An antibody approaching this site on a pentapeptide repeat protein from Hoeflea faced a mixed chemical problem. The surface was mostly loops, with tyrosine rings and a methionine lying among aspartates, so a binder had to cover nonpolar groups without leaving nearby charges short of partners.

The target sequence was: MTKLIQASIAAIISLSFSNAAMAACSDPLGPKVDWSGCDKNHAYLTSADLTGADLTGANLYAANLYNADLGGADLRRADLTYANLMDAYLYGADMTDAIWTDGRLCAANSIGVCK

The starting antibody Fv was: VH: EVQLVESGAEVVKPGASVKMSCKASGYTFTEHYMHWIKQTPGQGLEWIGAIDPLMGFTSYTQKFKVKATLTSDKSSSTAYMQLSSLTSEDSAVYFCARALGPGSGYLDYWGQGTSVTVSS VL: DIVMTQSPASLTVSLGQRATISCRASKSLSKYGFNFLHWYQQRPGQPPKLLIYLASNLASGVPARFNGSGSGTDFTLNIHPVEEEDAATYYCQHELKRLRTFGSGTKLEIK

Predicted structure:
Amino acid sequence: MTKLIQASIAAIISLSFSNAAMAACSDPLGPKVDWSGCDKNHAYLTSADLTGADLTGANLYAANLYNADLGGADLRRADLTYANLMDAYLYGADMTDAIWTDGRLCAANSIGVCK
Amino acid sequence: EVQLVESGAEVVKPGASVKMSCKASGYTFTEHYMHWIKQTPGQGLEWIGAIDPLMGFTSYTQKFKVKATLTSDKSSSTAYMQLSSLTSEDSAVYFCARALGPGSGYLDYWGQGTSVTVSS
Amino acid sequence: DIVMTQSPASLTVSLGQRATISCRASKSLSKYGFNFLHWYQQRPGQPPKLLIYLASNLASGVPARFNGSGSGTDFTLNIHPVEEEDAATYYCQHELKRLRTFGSGTKLEIK
Repeated sequence: MTKLIQASIAAIISLSFSNAAMAACSDPLGPKVDWSGCDKNHAYLTSADLTGADLTGANLYAANLYNADLGGADLRRADLTYANLMDAYLYGADMTDAIWTDGRLCAANSIGVCK
Repeated sequence: EVQLVESGAEVVKPGASVKMSCKASGYTFTEHYMHWIKQTPGQGLEWIGAIDPLMGFTSYTQKFKVKATLTSDKSSSTAYMQLSSLTSEDSAVYFCARALGPGSGYLDYWGQGTSVTVSS
Repeated sequence: DIVMTQSPASLTVSLGQRATISCRASKSLSKYGFNFLHWYQQRPGQPPKLLIYLASNLASGVPARFNGSGSGTDFTLNIHPVEEEDAATYYCQHELKRLRTFGSGTKLEIK
């Protein structure tokens, strides 16, 4: 009885989150895209134009951001652990409270650089 | 204090390879990218490439993609550059230099340079 | 590609006077509210040393007599008053695109 009820509730919650996440996070990459809270784990974003994008709270764990343009992007609380940021542009990007590529937490006022 | 100490001068024959080192101290080695720059007498400065010492990611200018190989060793805080198939055009001083972090291209600390002379 | 033109190739300045060094780019170096142009000093027999970053910010330990200015395509390094220790070659460098290019250098001599 309890196991069936828990499974039904979990399925409903999972379905709801799946639908909402697909709608918000399936938007095509581009300037100012809203990917806040999105799961972009291991995403292939080489040379992507993400200028001014909302990546607040996004999961970018091990994402390939080689040569990506992240100028002015909002990366607050994003997870960038193991991300490839070689040749990426980060000037003006807000990385406050982001998890940096080495796993450290970026301090307040981390604009353009993880402090 | 941040220091970058490069390996000593090399005199080599055409066709050989050399591997030079850049030992870092005074900071956390994996928190900063390491760049390599060539200076030819009277010719100025040329950017070769860079390495992320945490993950081993590299980037090279087109001219150096075949010529240079960048590696690093986290346990010894040392970056390496190997130059292959040397010619007289490779005779130069080679600097390692530190960037502040990913996305930063200005170089706040430099090694003393490794002189490479290719002579027949 | 961005072509960097640095001028003059050399200059001689008397102690206490002003040295003015120019760096011009074939395309704007302004992006994201920043100017991606840096200045380095290389004294004879020494490695380059960062002097000014992002056009106008003094690097740590650099005296206030060094001043960087400019935006877009035109950038200037001023040294006033010039001191004996300023005899060096000065390089500008842009960092836009993956090709990080240095200027040809300006040799400053003190008389």

The structures were modeled rather than measured, so every effect on binding described here is a prediction. Antibody residues carry H: for the heavy chain or L: for the light chain, numbered sequentially along each, and target residues have no prefix. Each round was compared with the working design, the best one up to that point.

The first round combined H:Y33F, H:A50L, H:L54F and L:K31D. H:Y33 had rested on M86, which H:A50 only grazed, while H:L54 lay against D102 and L:K31 formed a salt bridge with D69. Predicted affinity decreased sharply, and the model could not place the antibody reliably. Facing D69 with another acid may have caused repulsion, and a leucine beside M86 may have crowded it.

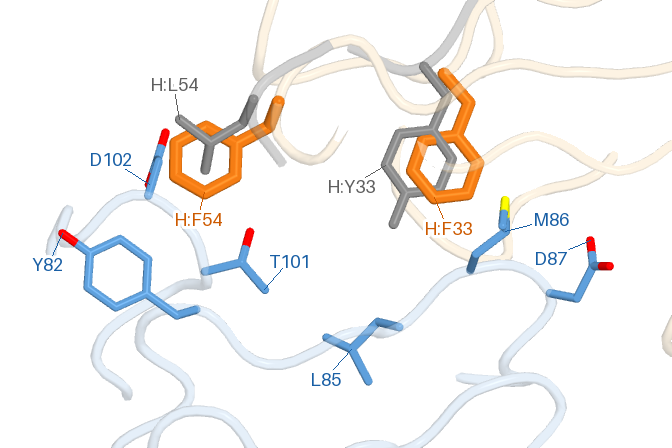
H:L54F and H:Y33F are shown near target M86 and D102, with old side chains gray, new ones orange and target residues blue. The close-ups each come from a single predicted structure, whose polar contacts are dashed; the text counts only contacts that most of the models share.

Round 2 tried H:S59R and L:K97I. The serine in CDR-H2 had touched M86 and hydrogen-bonded to D87, whereas the CDR-L3 lysine only brushed Y89. By the model, this variant was much less likely to bind, and its placement was uncertain. Although arginine complements aspartate in charge, it was perhaps too long for the serine's space.

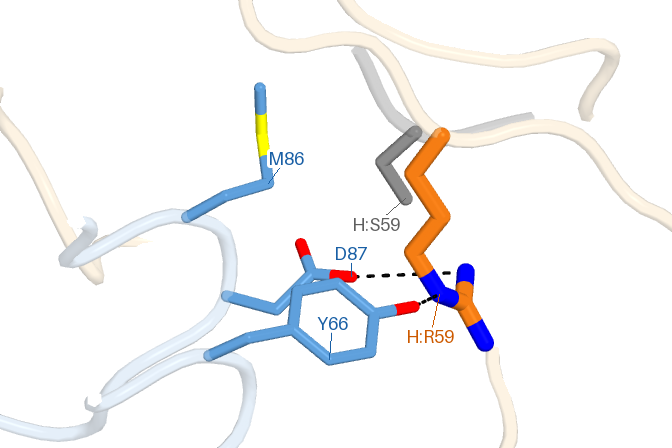
H:S59R is shown with target Y66, M86 and D87.

Round 3 paired H:S59F with L:R100K, altering the same serine and an arginine that formed a salt bridge with D87. Predicted affinity fell steeply, with no dependable pose. Phenylalanine cannot replace the serine's hydrogen bond, and lysine offers a carboxylate fewer donor groups than arginine, so both changes may have left D87 poorly satisfied.

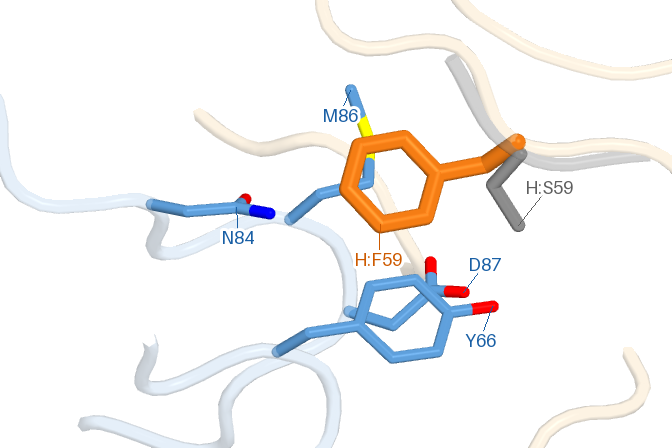
H:S59F is shown with the variant laid onto the earlier design's pose, beside target Y66, N84, M86 and D87.

In round 4, H:L54R replaced the leucine against D102, and H:S59L replaced the serine beside M86 and D87. The model made binding far less likely and settled on no clear arrangement. Leucine could suit a methionine neighbor, but losing the hydroxyl next to D87 plausibly cost more. The starting antibody remained the working design.

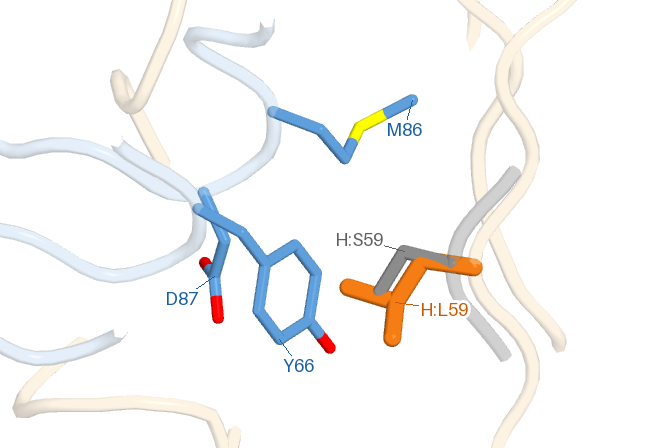
H:S59L is shown with target Y66, M86 and D87.

Round 5 introduced H:E31R and L:Y32H. The CDR-H1 glutamate had sat near the like charge of D102, and the CDR-L1 tyrosine had covered G71 and Y91. Predicted affinity increased, and the pair entered the working design. H:R31 formed a salt bridge with D102 and lay against R104, despite their shared positive charge. L:H32 touched T51 and G71 and hydrogen-bonded to D69. Nearby, L:E95 gained a backbone hydrogen bond to Y89 but stopped packing against Y91. Better polar partners for the aspartates were a reasonable explanation, though neither change was tested alone.

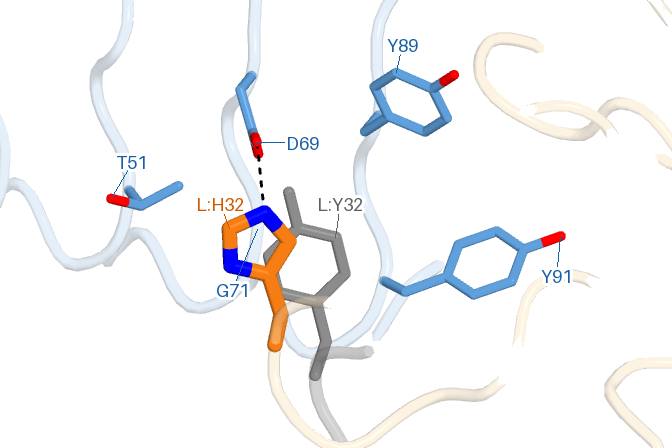
L:Y32H is shown with target T51, D69, G71 and Y91.

Round 6 brought H:R31D, H:I51F, L:L96M and L:R98F. H:R31 had paired with D102, H:I51 was at the fringe of M86, L:L96 leaned on Y89, and L:R98 met N67. The variant was less likely to bind, by the model, and was set aside. H:D31 bridged to R104 but put negative charge near D102 again. L:M96 hardly reached Y89, while both phenylalanines kept their predecessors' contacts. The charge reversal or the looser fit at Y89 could have been responsible.

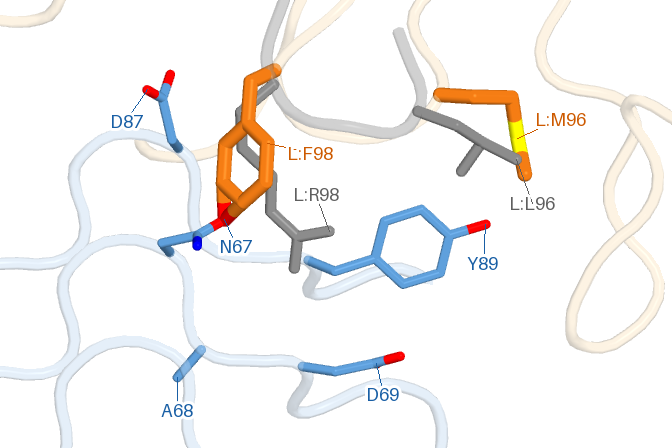
L:R98F and L:L96M are shown with target N67, D87 and Y89.

Round 7 made H:Y33F and L:F36L. In the working design, H:Y33 both touched M86 and hydrogen-bonded to its backbone, and L:F36 lay against Y91. Predicted affinity rose, and both changes were carried forward. H:F33 gave up the hydrogen bond but covered L85 as well as M86, and L:L36 reached both Y89 and Y91. L:K31 and L:E95 gained packing on Y89 and Y91 respectively, while H:S59 lost its packing on Y66 and L:L96 left Y89. A better nonpolar fit probably helped. The result also suggested that the first round's loss had not come from H:Y33F alone.

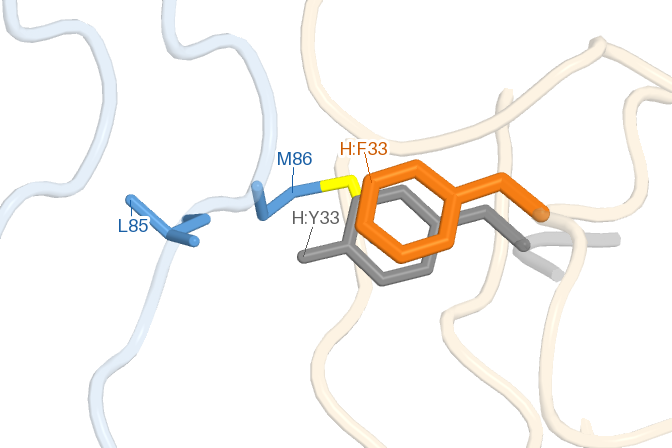
H:Y33F is shown with target L85 and M86.

Round 8 tested H:A50F and H:S59D. The alanine had skimmed M86, and the serine now touched M86 while hydrogen-bonding to Y66 and D87. A large decrease in predicted affinity followed, without a trustworthy pose. Aspartate would be expected to repel D87, and a ring at H:50 could crowd M86. Bulky, basic and acidic replacements of H:S59 had all fared badly, though always alongside another change.

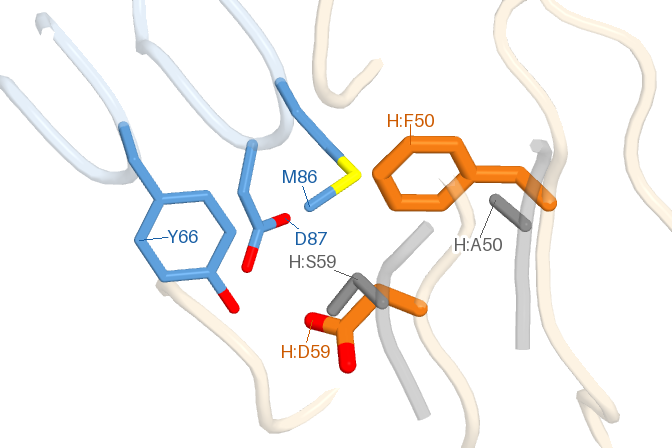
H:S59D and H:A50F are shown with target Y66, M86 and D87.

Round 9 combined H:G101N, at a CDR-H3 glycine with no lasting target contact, and L:R98K, at an arginine lying against N67 and D87. Predicted affinity was essentially unchanged, so neither was kept. H:N101 reached V113, while L:K98 retained only N67. The gain and loss may have canceled, or both may have been minor.

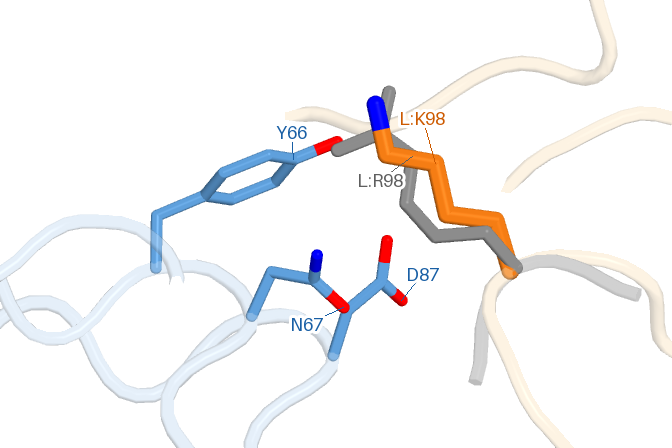
L:R98K is shown with target Y66, N67 and D87.

Round 10 joined L:R98K to L:K31Y, which replaced a lysine that bridged to D69 and touched Y89. By the model, binding was about as likely as before, and the working design stood. L:Y31 spread across D69, G71, Y89 and Y91, hydrogen-bonding to D69 and the G71 backbone. L:K98 kept N67 and D87 this time and added Y89, including a backbone hydrogen bond. The extra contacts perhaps only compensated for the lost salt bridge and for L:H32 leaving G71.

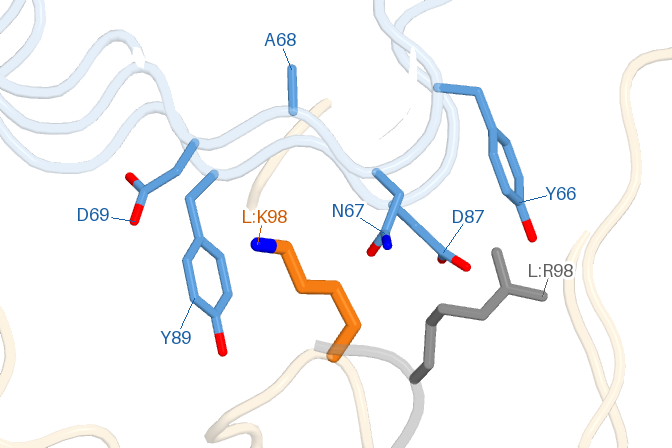
L:R98K is shown with target N67, D87 and Y89.

Round 11 comprised H:R31I, H:F57R, L:H32Y and L:K97D. In this comparison, H:R31 had rested on R104, H:F57 on N84 and M86, and L:H32 on G71, with L:K97 just reaching Y89. Predicted affinity dropped markedly. H:I31 still met R104, and H:R57 kept N84 and hydrogen-bonded to the A83 backbone but left M86. L:Y32 hydrogen-bonded to D69 and covered G71 and Y89, and L:D97 made a backbone hydrogen bond to Y89, which L:K31 no longer touched. Uncovering M86 and removing positive charge near an acidic surface may have outweighed the new bonds.

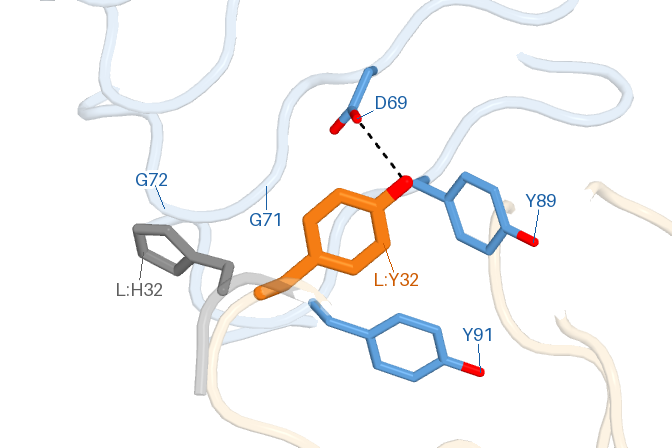
L:H32Y is shown with target D69, G71 and Y89.

The changes in round 12 were H:F33M, H:T58R, H:G105Y and L:L36W. H:F33 had covered L85 and M86, H:T58 grazed Y66 and M86, H:G105 made a backbone hydrogen bond to Y91, and L:L36 touched Y89 and Y91. The model judged the variant much less likely to bind. H:M33 lost L85, H:R58 only skimmed M86, H:Y105 bonded to the A88 backbone instead of Y91, and L:W36 lost Y89. L:E95 also lost its hydrogen bond to Y91, L:K31 left Y89, and L:F34 left G92. The larger rings probably disturbed the fit around the target tyrosines.

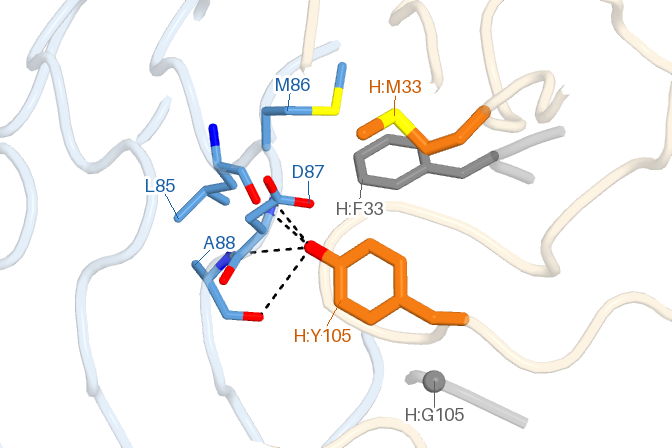
H:G105Y and H:F33M are shown with target L85, M86 and A88.

Round 13 repeated H:F33M with H:L100G, H:G105S and L:F34W. H:L100 had brushed V113, H:G105 bonded to Y91, and L:F34 covered Y91 and G92. Predicted affinity decreased. L:W34 preserved its contacts, but H:G100 had no stable partner and H:S105 scarcely met Y91. H:M33 again missed L85, and H:P102 traded L85 for V113. Both variants with H:F33M and a replacement of H:G105 had thus lost the same contacts at those positions, suggesting that either or both mattered.

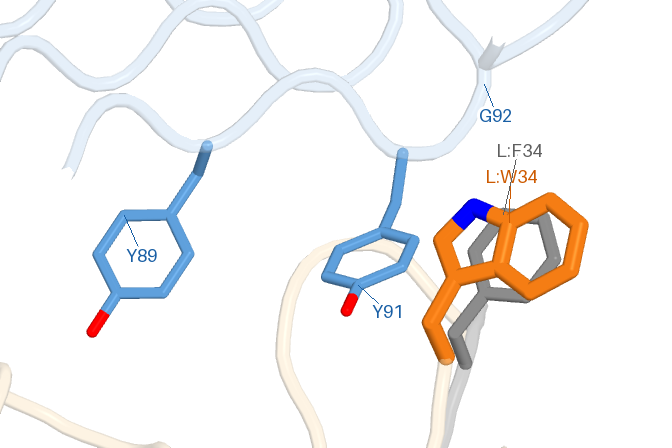
L:F34W is shown with target Y89, Y91 and G92.

Round 14 put L:K31Y together with L:F34L, exchanging the lysine at D69 and Y89 and the ring over Y91 and G92. Predicted affinity held about level, and the pair was not adopted. L:Y31 made the same broad contacts as before, L:L34 kept only Y91, and L:H32 again left G71. Coverage seemed to have been redistributed without net benefit.

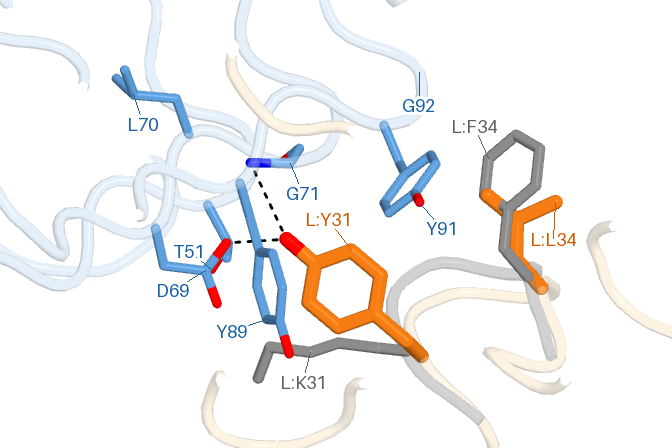
L:K31Y and L:F34L are shown with target D69, G71, Y89, Y91 and G92.

Round 15 combined H:A99E, H:L100S and H:G101N in CDR-H3 with L:K31Y. Of the old heavy-chain residues, only H:L100 reached the target, lightly at V113, while L:K31 engaged D69 and Y89. This variant was more likely to bind, by the model, and became the working design. H:E99 and H:S100 made no persistent contacts, H:N101 met V113, and L:Y31 repeated its earlier pattern. H:G103 gained a backbone-to-backbone hydrogen bond with L90 and H:S104 settled against Y91, although H:F57 left M86 and H:P102 left L85. Since H:G101N and L:K31Y had appeared in neutral variants, the gain may have required the combination, perhaps through a reshaped CDR-H3.

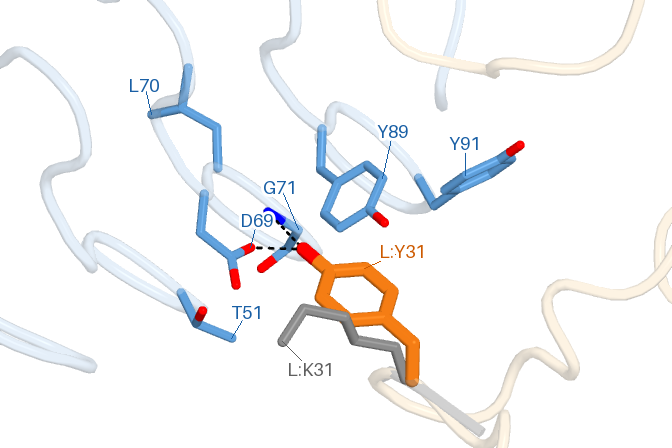
L:K31Y is shown with target D69, G71, Y89 and Y91.

Round 16 tried H:R31S, H:F57K, L:Y31K and L:K97Q. H:R31 had engaged D102 and R104, H:F57 touched N84, L:Y31 spanned D69 and the target tyrosines, and L:K97 bonded through its backbone to Y89. Predicted affinity went down. H:S31 offered D102 a hydrogen bond in place of a salt bridge, while H:K57 and L:Q97 preserved the old contacts. L:K31 regained the D69 salt bridge but lost G71 and Y91. H:S104 also left Y91, and L:R98 traded its hydrogen bonds with N67 for one to the A88 backbone. Weaker pairing with D102 was one plausible cause among several.

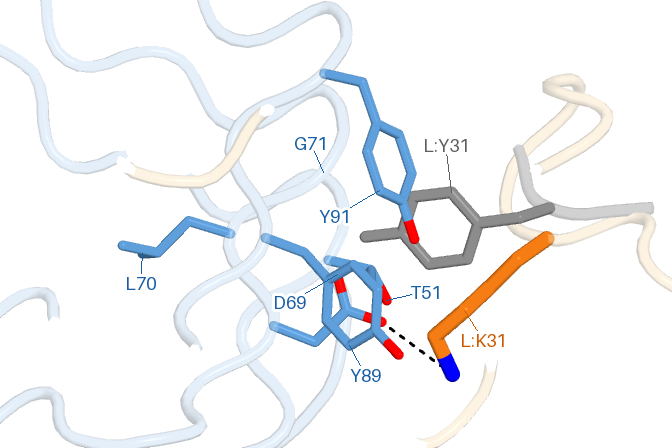
L:Y31K is shown with target D69, G71, Y89 and Y91.

Round 17 made H:Y106F, at a tyrosine on the edge of Y91, and L:Y31P, at the ring spanning D69, G71, Y89 and Y91. Predicted affinity stayed much the same, and the working design was retained. Neither new residue held a target contact, and H:S104 and L:E95 stopped packing against Y91. The contacts did not explain this tolerance, which cautioned against crediting L:Y31 for the earlier gain.

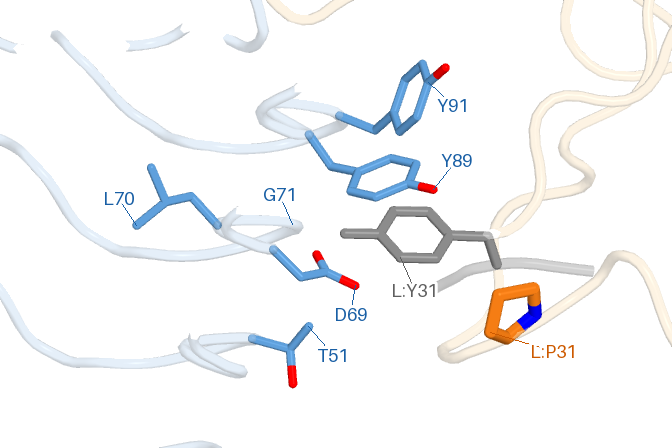
L:Y31P is shown with target D69, G71, Y89 and Y91.

The best design overall came from round 15. It carried H:E31R, H:Y33F, H:A99E, H:L100S, H:G101N, L:K31Y, L:Y32H and L:F36L, had a confidently modeled interface, and was predicted to be far more likely to bind than the start.

Its sequence was: VH: EVQLVESGAEVVKPGASVKMSCKASGYTFTRHFMHWIKQTPGQGLEWIGAIDPLMGFTSYTQKFKVKATLTSDKSSSTAYMQLSSLTSEDSAVYFCARESNPGSGYLDYWGQGTSVTVSS VL: DIVMTQSPASLTVSLGQRATISCRASKSLSYHGFNLLHWYQQRPGQPPKLLIYLASNLASGVPARFNGSGSGTDFTLNIHPVEEEDAATYYCQHELKRLRTFGSGTKLEIK

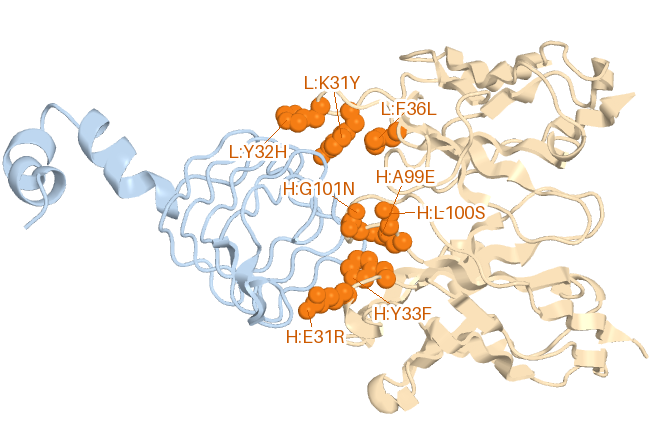
The whole final complex is shown with the target pale blue, the binder pale orange and side chains that differ from the start as orange spheres.

With the caveat that every change was tested in combination, the predictions favored phenylalanine at H:33 over L85 and M86, small residues at H:50 and H:59, and a serine hydroxyl at the latter for Y66 and D87. They favored arginine at H:31 near D102 and retaining L:R100 opposite D87. Around Y89 and Y91, the preferred set was leucine at L:36, glycine at H:105 and the hydrogen-bonding L:E95, with histidine at L:32 over G71. L:31 was permissive despite its many contacts. The predictions argued against acids facing the target's aspartates, added bulk at H:50 or H:59, and large rings at H:105 and L:36.